# Tuning a nanobody against an archaeal glutaredoxin

The target is a glutaredoxin family protein from Archaea, possibly a single domain of it: MNVKAYTLSTCIYCMRFKQFMKAQGQEFEYVDVDLLAGDAREAVRRETESICSGCGYPIIVVGDMVIRGFDEPRLREVLGL

The starting binder is a 121-residue nanobody: QVQLQESGGGLVQPGGSLRLSCAASGRISSSYSMSWFRQAPGKEREFVAVADGSSDDTFYADSVQGRFTVSRDDAKNTVYLQMNSLKPEDTAVYYCAILQLGPGGDYRTYWGQGTQVTVSA

Here is the predicted structure of the unmutated complex.
Amino acid sequence: MNVKAYTLSTCIYCMRFKQFMKAQGQEFEYVDVDLLAGDAREAVRRETESICSGCGYPIIVVGDMVIRGFDEPRLREVLGL
Amino acid sequence: QVQLQESGGGLVQPGGSLRLSCAASGRISSSYSMSWFRQAPGKEREFVAVADGSSDDTFYADSVQGRFTVSRDDAKNTVYLQMNSLKPEDTAVYYCAILQLGPGGDYRTYWGQGTQVTVSA
Repeated sequence: MNVKAYTLSTCIYCMRFKQFMKAQGQEFEYVDVDLLAGDAREAVRRETESICSGCGYPIIVVGDMVIRGFDEPRLREVLGL
Repeated sequence: QVQLQESGGGLVQPGGSLRLSCAASGRISSSYSMSWFRQAPGKEREFVAVADGSSDDTFYADSVQGRFTVSRDDAKNTVYLQMNSLKPEDTAVYYCAILQLGPGGDYRTYWGQGTQVTVSA
């Protein structure tokens, strides 16, 4: 099951999410949106708004499910942990 | 437009202490977070500590938990990193960062130039 997250490189909840995934040994991809510029940044902003309108960070996508923010209990449930 | 100025880096023996400071100036939002990252030669920049502006909450990388303390002086828009029980593996350039709402309504991170910390026997 693929995990992709949209994060801010310096957000406390995004840091907690990244450390959680590493501690659990879970593979994941992420995009630090605050490090993007120009057209790439605008494209990702449109994409994240489509996935989760008005959501704060991190936005965590597991397969076809979307988790809003670092909801550790929900994330454990979805990942079978 | 935000400027960050780190200070307090230097050379220290293992087991020693240093206190880093980072002062932010320019257009500072009423709600912001400040953090420390570090980068050793040949390695990726890694998270060290963050002090969230909206909640008094802090978070630390596992490698520094219990040895480093991050704190803020909001009147001065300044964040500090107290580094105790320093180890050779703590040697790196330490970068300060501020996360705040930018002009387009999106969050942006602004980075300092870094300060060198060297821990050597």

The site centers on the target's loop from Leu8 to Cys11 and the adjoining helix, which carries Ile12, Tyr13, Met15, Arg16 and Gln19. It extends to Val33, Asp34, Arg41, Arg45, Glu49 and the loop around Tyr57. Numbering is sequential along each chain rather than following an antibody scheme.

All structures here are models, and every verdict on binding is computed from them, not measured. Each variant is compared with its parent, the best design so far. Mutations are always in the nanobody, and the residues they touch belong to the target.

## 1. F59Y/L99V/Y107I

In CDR2, Phe59 lies along the target's Ile12, Met15, Arg16 and Gln19. In CDR3, Leu99 covers Leu8, Thr10 and Cys11, while Tyr107 touches Leu8 and has a backbone hydrogen bond with Arg41. Is F59Y/L99V/Y107I positive, negative or null for predicted affinity?

Negative, most likely. The variant has no reliable pose, so the loss cannot be traced to a particular contact.

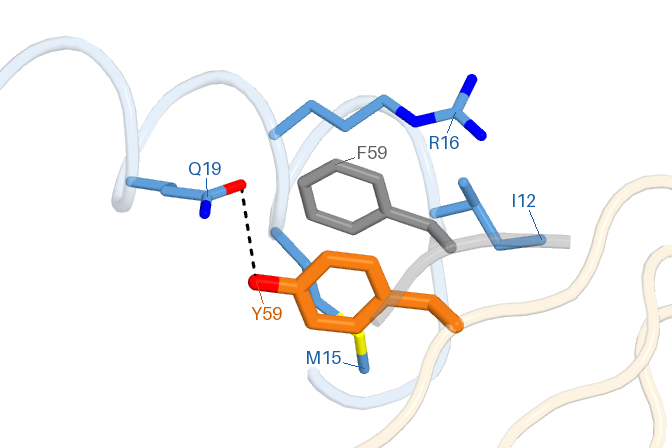
F59Y beside target Ile12, Met15, Arg16 and Gln19, with the old side chain gray, the new one orange and the target's residues blue. Each close-up shows one of several predicted models, with close polar atoms joined by dashes; the discussion ignores those that don't recur across predictions.

## 2. D52Y/T109I

Asp52 in CDR2 rests against the target's Ile12. Thr109 in CDR3 hydrogen-bonds to Thr10 and Asp34. What does D52Y/T109I do to the modeled strength of the complex?

It weakens it greatly, leaving the pose uncertain. The bulky tyrosine may crowd the target's helix, but neither mutation is tested alone.

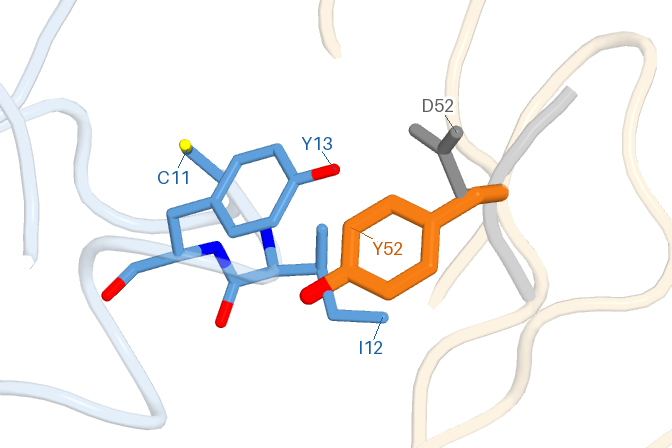
D52Y near target Cys11, Ile12 and Tyr13, with the variant laid onto the parent's pose.

## 3. L99E/R108E/T109N

Leu99 and Thr109 both meet the target's Thr10, and Arg108 sits near the like-charged Arg41. Is L99E/R108E/T109N a predicted gain, loss or wash?

A large loss, with no dependable placement of the binder. Reversing the charge at 108 could relieve repulsion, but burying a glutamate at 99 may cost much more.

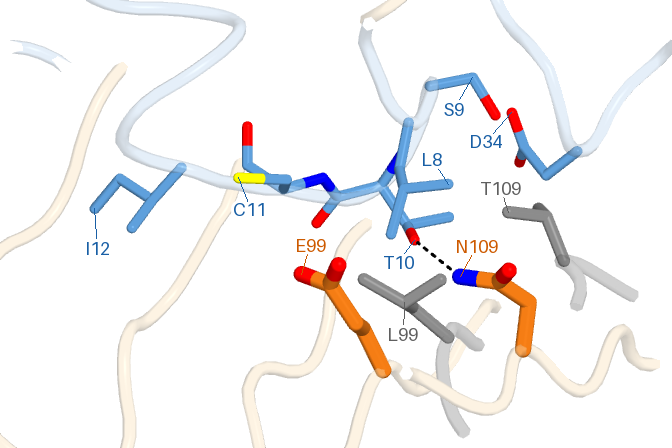
L99E and T109N with target Leu8, Thr10, Cys11 and Asp34.

## 4. Y107F

Tyr107 touches the target's Leu8 and bonds to Arg41 through the backbone. How would you rate Y107F, which removes only a hydroxyl, for predicted affinity?

Positive, most likely, and it becomes the parent. Phe107 nestles among Leu8, Val33, Asp34, Arg41, Arg45 and Tyr57. Without a hydroxyl to bury, the ring probably fits this pocket better. The binder's Thr58 and Gly105 gain backbone hydrogen bonds with Arg16 and Arg45, although Asp106 loses its salt bridge to Arg41 and Thr109 its bond to Asp34.

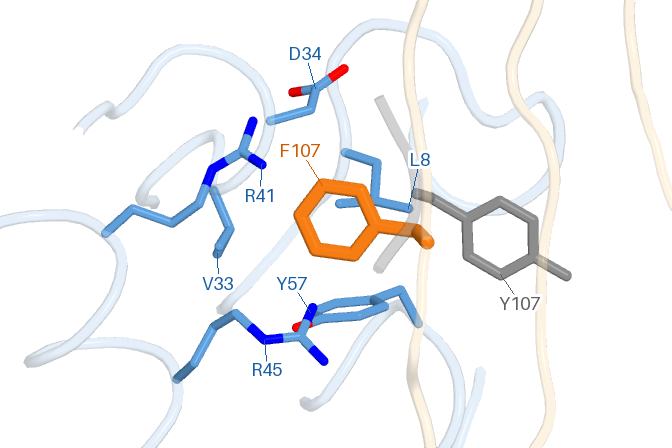
Y107F among target Leu8, Val33, Asp34, Arg41, Arg45 and Tyr57.

## 5. S33Q

Ser33 in CDR1 only grazes the target's Thr10. What does S33Q do to the complex's predicted strength?

It strengthens it, and the mutation is kept. Gln33 packs against Cys11 and Ile12 and hydrogen-bonds to the Ile12 backbone. The longer side chain seems to reach a partner at the start of the helix that serine cannot.

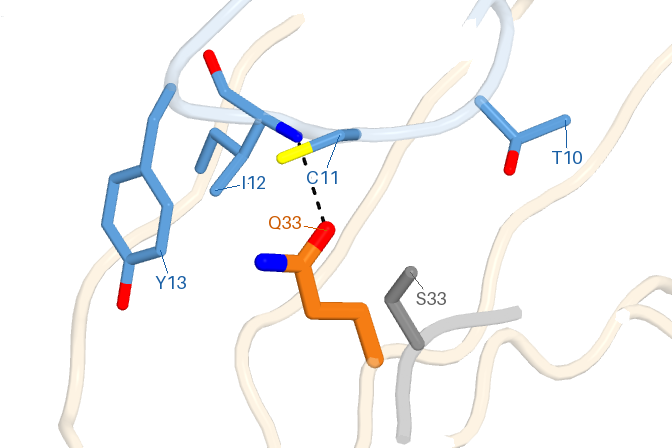
S33Q beside target Thr10, Cys11, Ile12 and Tyr13.

## 6. D52E/G105N/F107V

Asp52 now brushes the target's Tyr13, Gly105 has its backbone bond with Arg45, and Phe107 fills its pocket. Should we expect a gain, a loss or a wash from D52E/G105N/F107V?

A heavy predicted loss. Glu52 hydrogen-bonds to Tyr13, and Asn105 to Thr48, Glu49 and nearby backbone. Val107, however, no longer packs against Val33, Arg41, Arg45 or Tyr57, and the binder's Asp106 loses a salt bridge with Arg45. The new polar bonds may not repay a half-empty pocket.

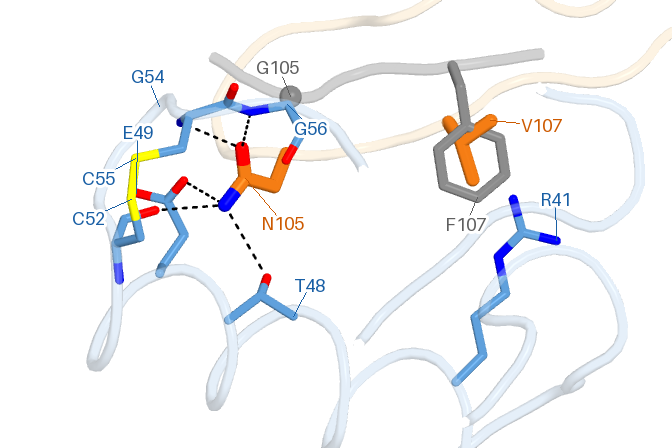
G105N and F107V with target Arg41, Thr48, Glu49 and Cys55.

## 7. F59Y/L99M/D106N

Phe59 spans the target's helix from Ile12 to Gln19, Leu99 touches Leu8 and Cys11, and Asp106 pairs with Arg45. Is F59Y/L99M/D106N positive, negative or null for computed affinity?

Strongly negative, most likely. Met99 keeps leucine's partners, but Tyr59 lets go of Arg16 and Gln19, and Asn106 reduces the salt bridge to a hydrogen bond. Any of the three mutations could contribute.

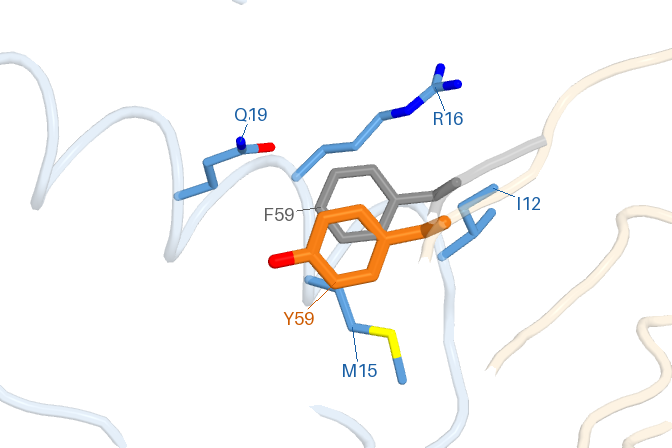
F59Y with target Ile12, Met15, Arg16 and Gln19.

## 8. Q33W/D57Y

Gln33 bonds to the target's Ile12 backbone. Asp57 in CDR2 touches Ile12 and forms a salt bridge with Arg16. How does Q33W/D57Y change the modeled strength of the complex?

It weakens it sharply. Trp33 packs only against Cys11, and Tyr57 of the binder only against Ile12. Both polar links vanish, and the added aromatic surface apparently cannot replace them.

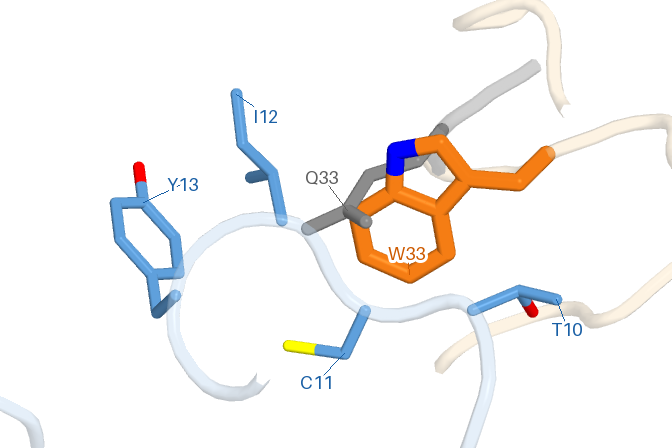
Q33W beside target Thr10, Cys11, Ile12 and Tyr13.

## 9. G105K

Gly105 meets the target through a backbone hydrogen bond with Arg45. As a quick check, is G105K a predicted gain, loss or wash?

A wash, so the parent stays. Lys105 forms a salt bridge with Glu49, bonds to the Cys52 and Cys55 backbone, and packs against Tyr57 and its neighbors. The cost of immobilizing and dehydrating a lysine may cancel these additions.

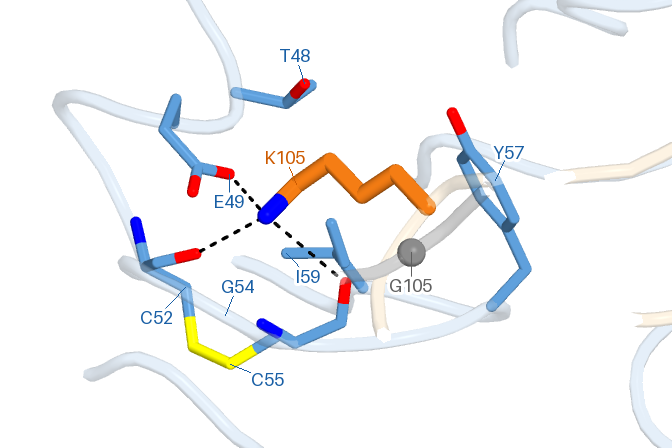
G105K among target Glu49, Cys52, Cys55, Tyr57 and Ile59.

## 10. L99V

Leu99 reaches the target's Leu8 and Cys11. How would you rate L99V, on its own, for predicted affinity?

Very negative, most likely. Val99 touches only Thr10, and the binder's Gln33 slips off Cys11. Valine is still hydrophobic but seems too short to span this loop.

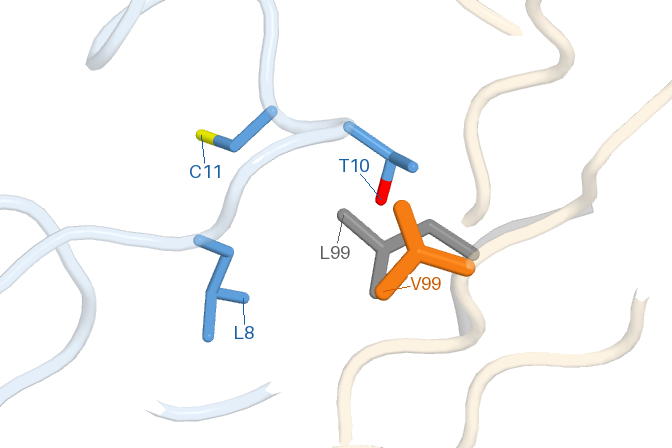
L99V with target Leu8, Thr10 and Cys11.

## 11. V50I/L101F/G102V

Val50 in CDR2 packs against the target's Ile12 and Met15. In CDR3, Leu101 skims Leu8, and Gly102 has no lasting contact. What does V50I/L101F/G102V do to predicted binding?

It strengthens it, and all three mutations carry forward. Ile50 adds Cys11 to its partners, Phe101 meets Cys11 and Tyr13, and Val102 stays clear of the target. Fuller nonpolar cover around Cys11 is a plausible reason, though the credit cannot be divided.

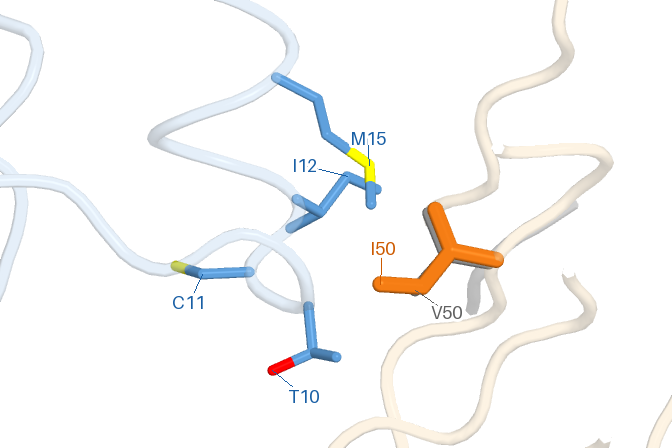
V50I with target Thr10, Cys11, Ile12 and Met15.

## 12. D52G/T109V

Asp52 has only a glancing contact with the target's Tyr13, as does Thr109 with Thr10 and Asp34. Does the model make D52G/T109V a gain, a loss or a wash?

A gain, and this is the new parent. Both new residues remain marginal, while the binder's Ile50 picks up Thr10 and Phe101 leaves Cys11. The contacts explain little, but shedding polar groups that lack good partners may help.

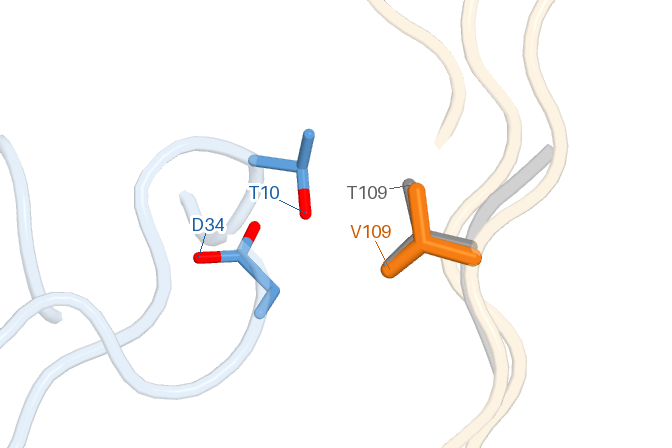
T109V near target Thr10 and Asp34.

## 13. I50F/T58E/L99T

Ile50 and Leu99 both cover the target's Thr10 and Cys11, and Thr58 in CDR2 has a backbone bond with Arg16. Is I50F/T58E/L99T positive, negative or null for predicted affinity?

Strongly negative, most likely, and no trustworthy pose emerges. Enlarging 50 while shortening 99 may spoil the fit around the loop.

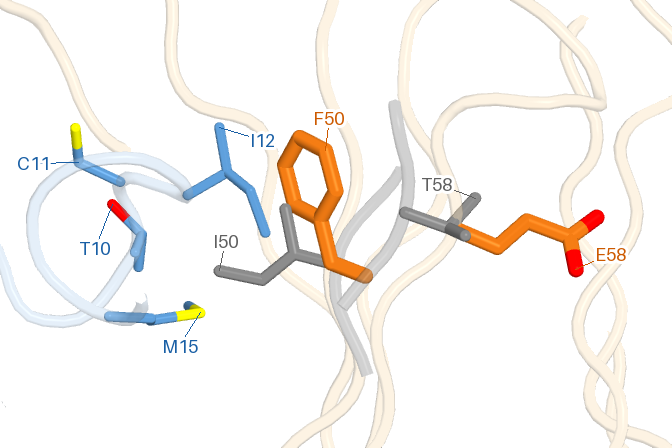
I50F and T58E with target Thr10, Cys11, Ile12 and Met15.

## 14. S35D/G104A/G105N

Ser35 in CDR1 grazes the target's Thr10. Gly104 lies loosely by Arg45, Glu49 and Gly54, and Gly105 bonds to Arg45. What does S35D/G104A/G105N do to the complex's computed strength?

It weakens it severely. Ala104 gains a backbone bond with Arg45, and Asn105 again builds a network around Thr48 and Glu49. Yet Asp35 finds no firm partner, and the binder's Ile50 loses Thr10 and Cys11. An unpaired charge near the center may outweigh gains at the edge.

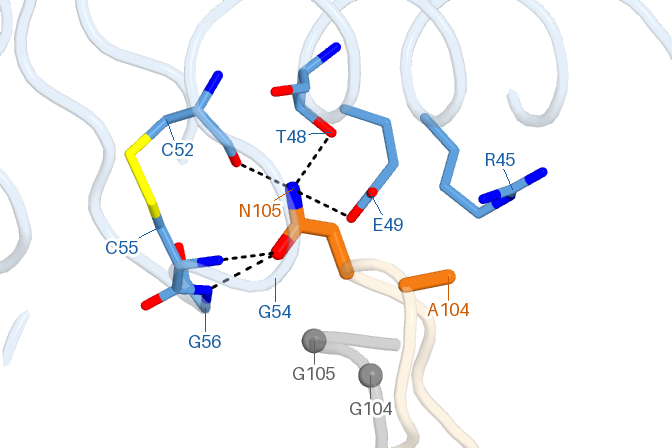
G104A and G105N with target Arg45, Thr48, Glu49 and Gly54.

## 15. G52W/L99Y/F107N

Gly52 sits just within reach of the target's Ile12, Leu99 covers Leu8, Thr10 and Cys11, and Phe107 occupies the pocket beside Arg41. Is G52W/L99Y/F107N a predicted gain, loss or wash?

A major loss, with the binder's position unresolved. Crowding at 52 or 99 and a small polar group in the pocket are all possible causes.

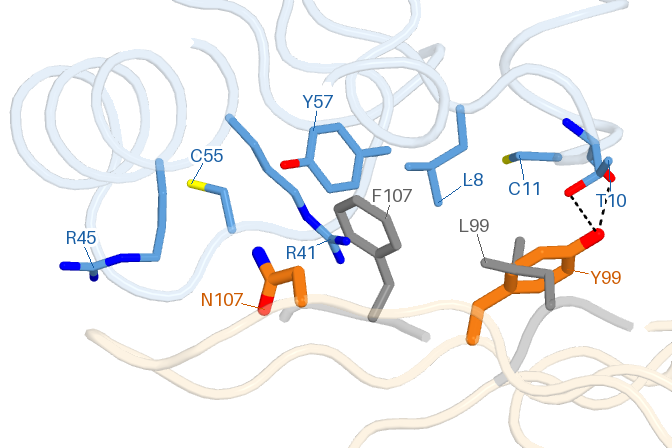
L99Y and F107N with target Leu8, Thr10, Cys11, Arg41 and Tyr57.

## 16. I50L

Ile50 packs against the target's Thr10, Cys11 and Ile12. How would you rate I50L, a switch between isomers, for predicted affinity?

Negative, most likely. Leu50 trades Thr10 for Met15, and the binder's Thr58 loses its bond with Arg16. The volume is unchanged, so the position of the branch probably matters.

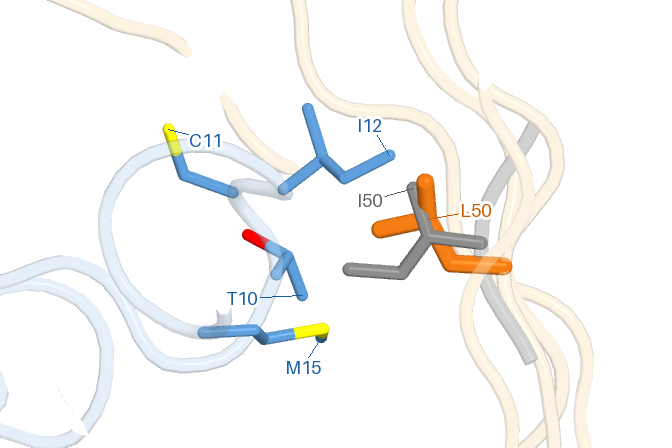
I50L beside target Thr10, Cys11, Ile12 and Met15.

## 17. I50W

The same Ile50, resting on the target's Thr10, Cys11 and Ile12, now becomes tryptophan. What does I50W do to modeled binding?

It weakens it greatly. Trp50 touches Ile12 and Met15 but neither Thr10 nor Cys11, and the bond from the binder's Thr58 to Arg16 is lost again. The ring seems too large to settle against the loop.

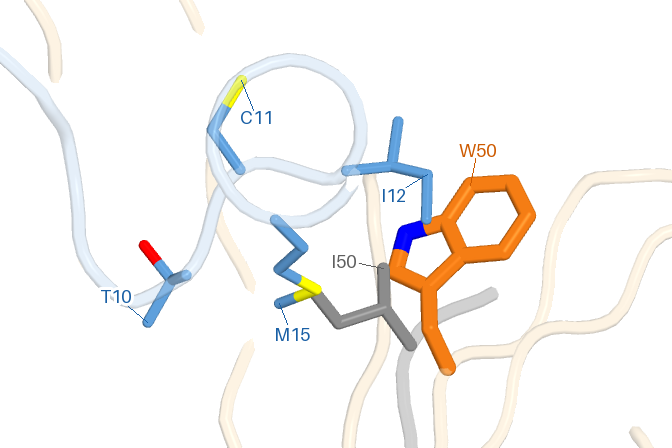
I50W beside target Thr10, Cys11, Ile12 and Met15.

## 18. T58M

Thr58 holds the target's Arg16 through a backbone hydrogen bond. Is T58M expected to be a gain, a loss or a wash?

A predicted wash, and threonine stays. Met58 makes the same bond, which presumably depends little on the side chain.

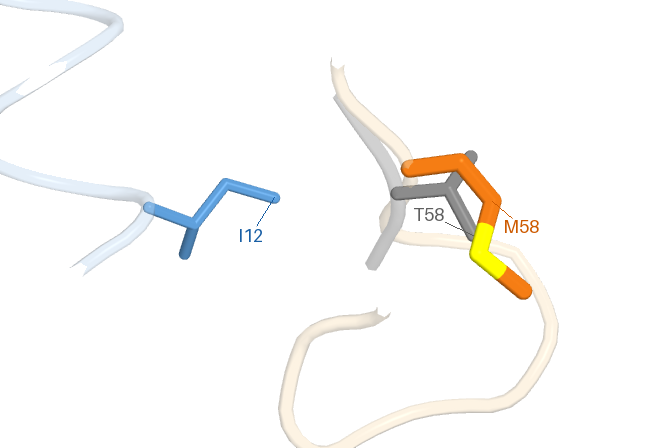
T58M with target Ile12.

## 19. S35I/D56E

Ser35 lightly touches the target's Thr10, and Asp56 in CDR2 lightly touches Arg16. Is S35I/D56E positive, negative or null for computed affinity?

Strongly negative, most likely. Glu56 has no stable contact. Ile35 packs against Thr10, but the binder's Ile50 and Trp111 both lose it, suggesting that the larger residue displaces its neighbors.

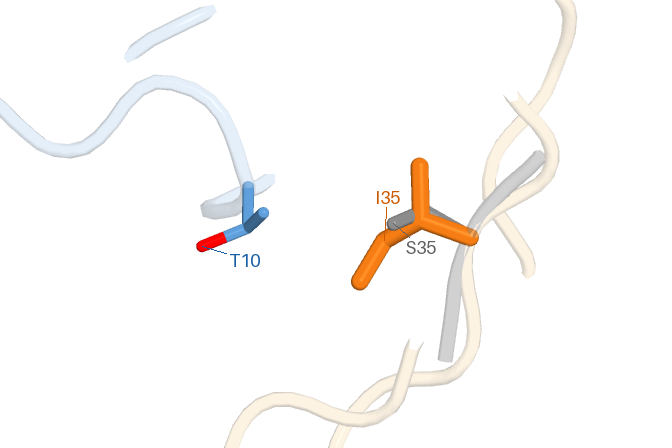
S35I beside target Thr10.

## The resulting design

The best design is variant 12, which carries S33Q/V50I/D52G/L101F/G102V/Y107F/T109V. It has a confidently modeled interface and is predicted to bind far better than the starting nanobody.

Its sequence is: QVQLQESGGGLVQPGGSLRLSCAASGRISSSYQMSWFRQAPGKEREFVAIAGGSSDDTFYADSVQGRFTVSRDDAKNTVYLQMNSLKPEDTAVYYCAILQFVPGGDFRVYWGQGTQVTVSA

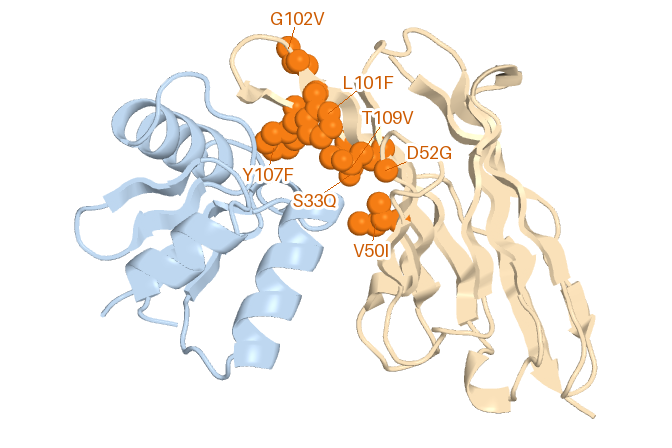
The final complex, with the target pale blue, the binder pale orange and side chains that differ from the start as orange spheres.

## What this target wants

The predictions favor a closely fitted nonpolar surface over the target's Leu8 to Ile12. The binder supplies it with isoleucine at 50 and leucine at 99, flanked by the framework's Phe37 and Trp111. Phe47 and Phe59 cover the adjoining helix, and phenylalanine at 107 suits the pocket lined by the target's Leu8, Val33, Arg41 and Tyr57.

The favored polar links are glutamine at 33, reaching the target's Ile12 backbone, and aspartates at 57 and 106, pairing with Arg16 and Arg45. The aspartates are changed only alongside other mutations, so their value is less certain. Positions 58 and 105 bond through the backbone, and methionine and lysine there, respectively, bring no predicted benefit.

The models argue against shortening 99, or putting leucine or a large ring at 50. More tentatively, they favor keeping 35 and 52 small and 107 aromatic, and they discourage trading central packing for extra hydrogen bonds around the target's Glu49.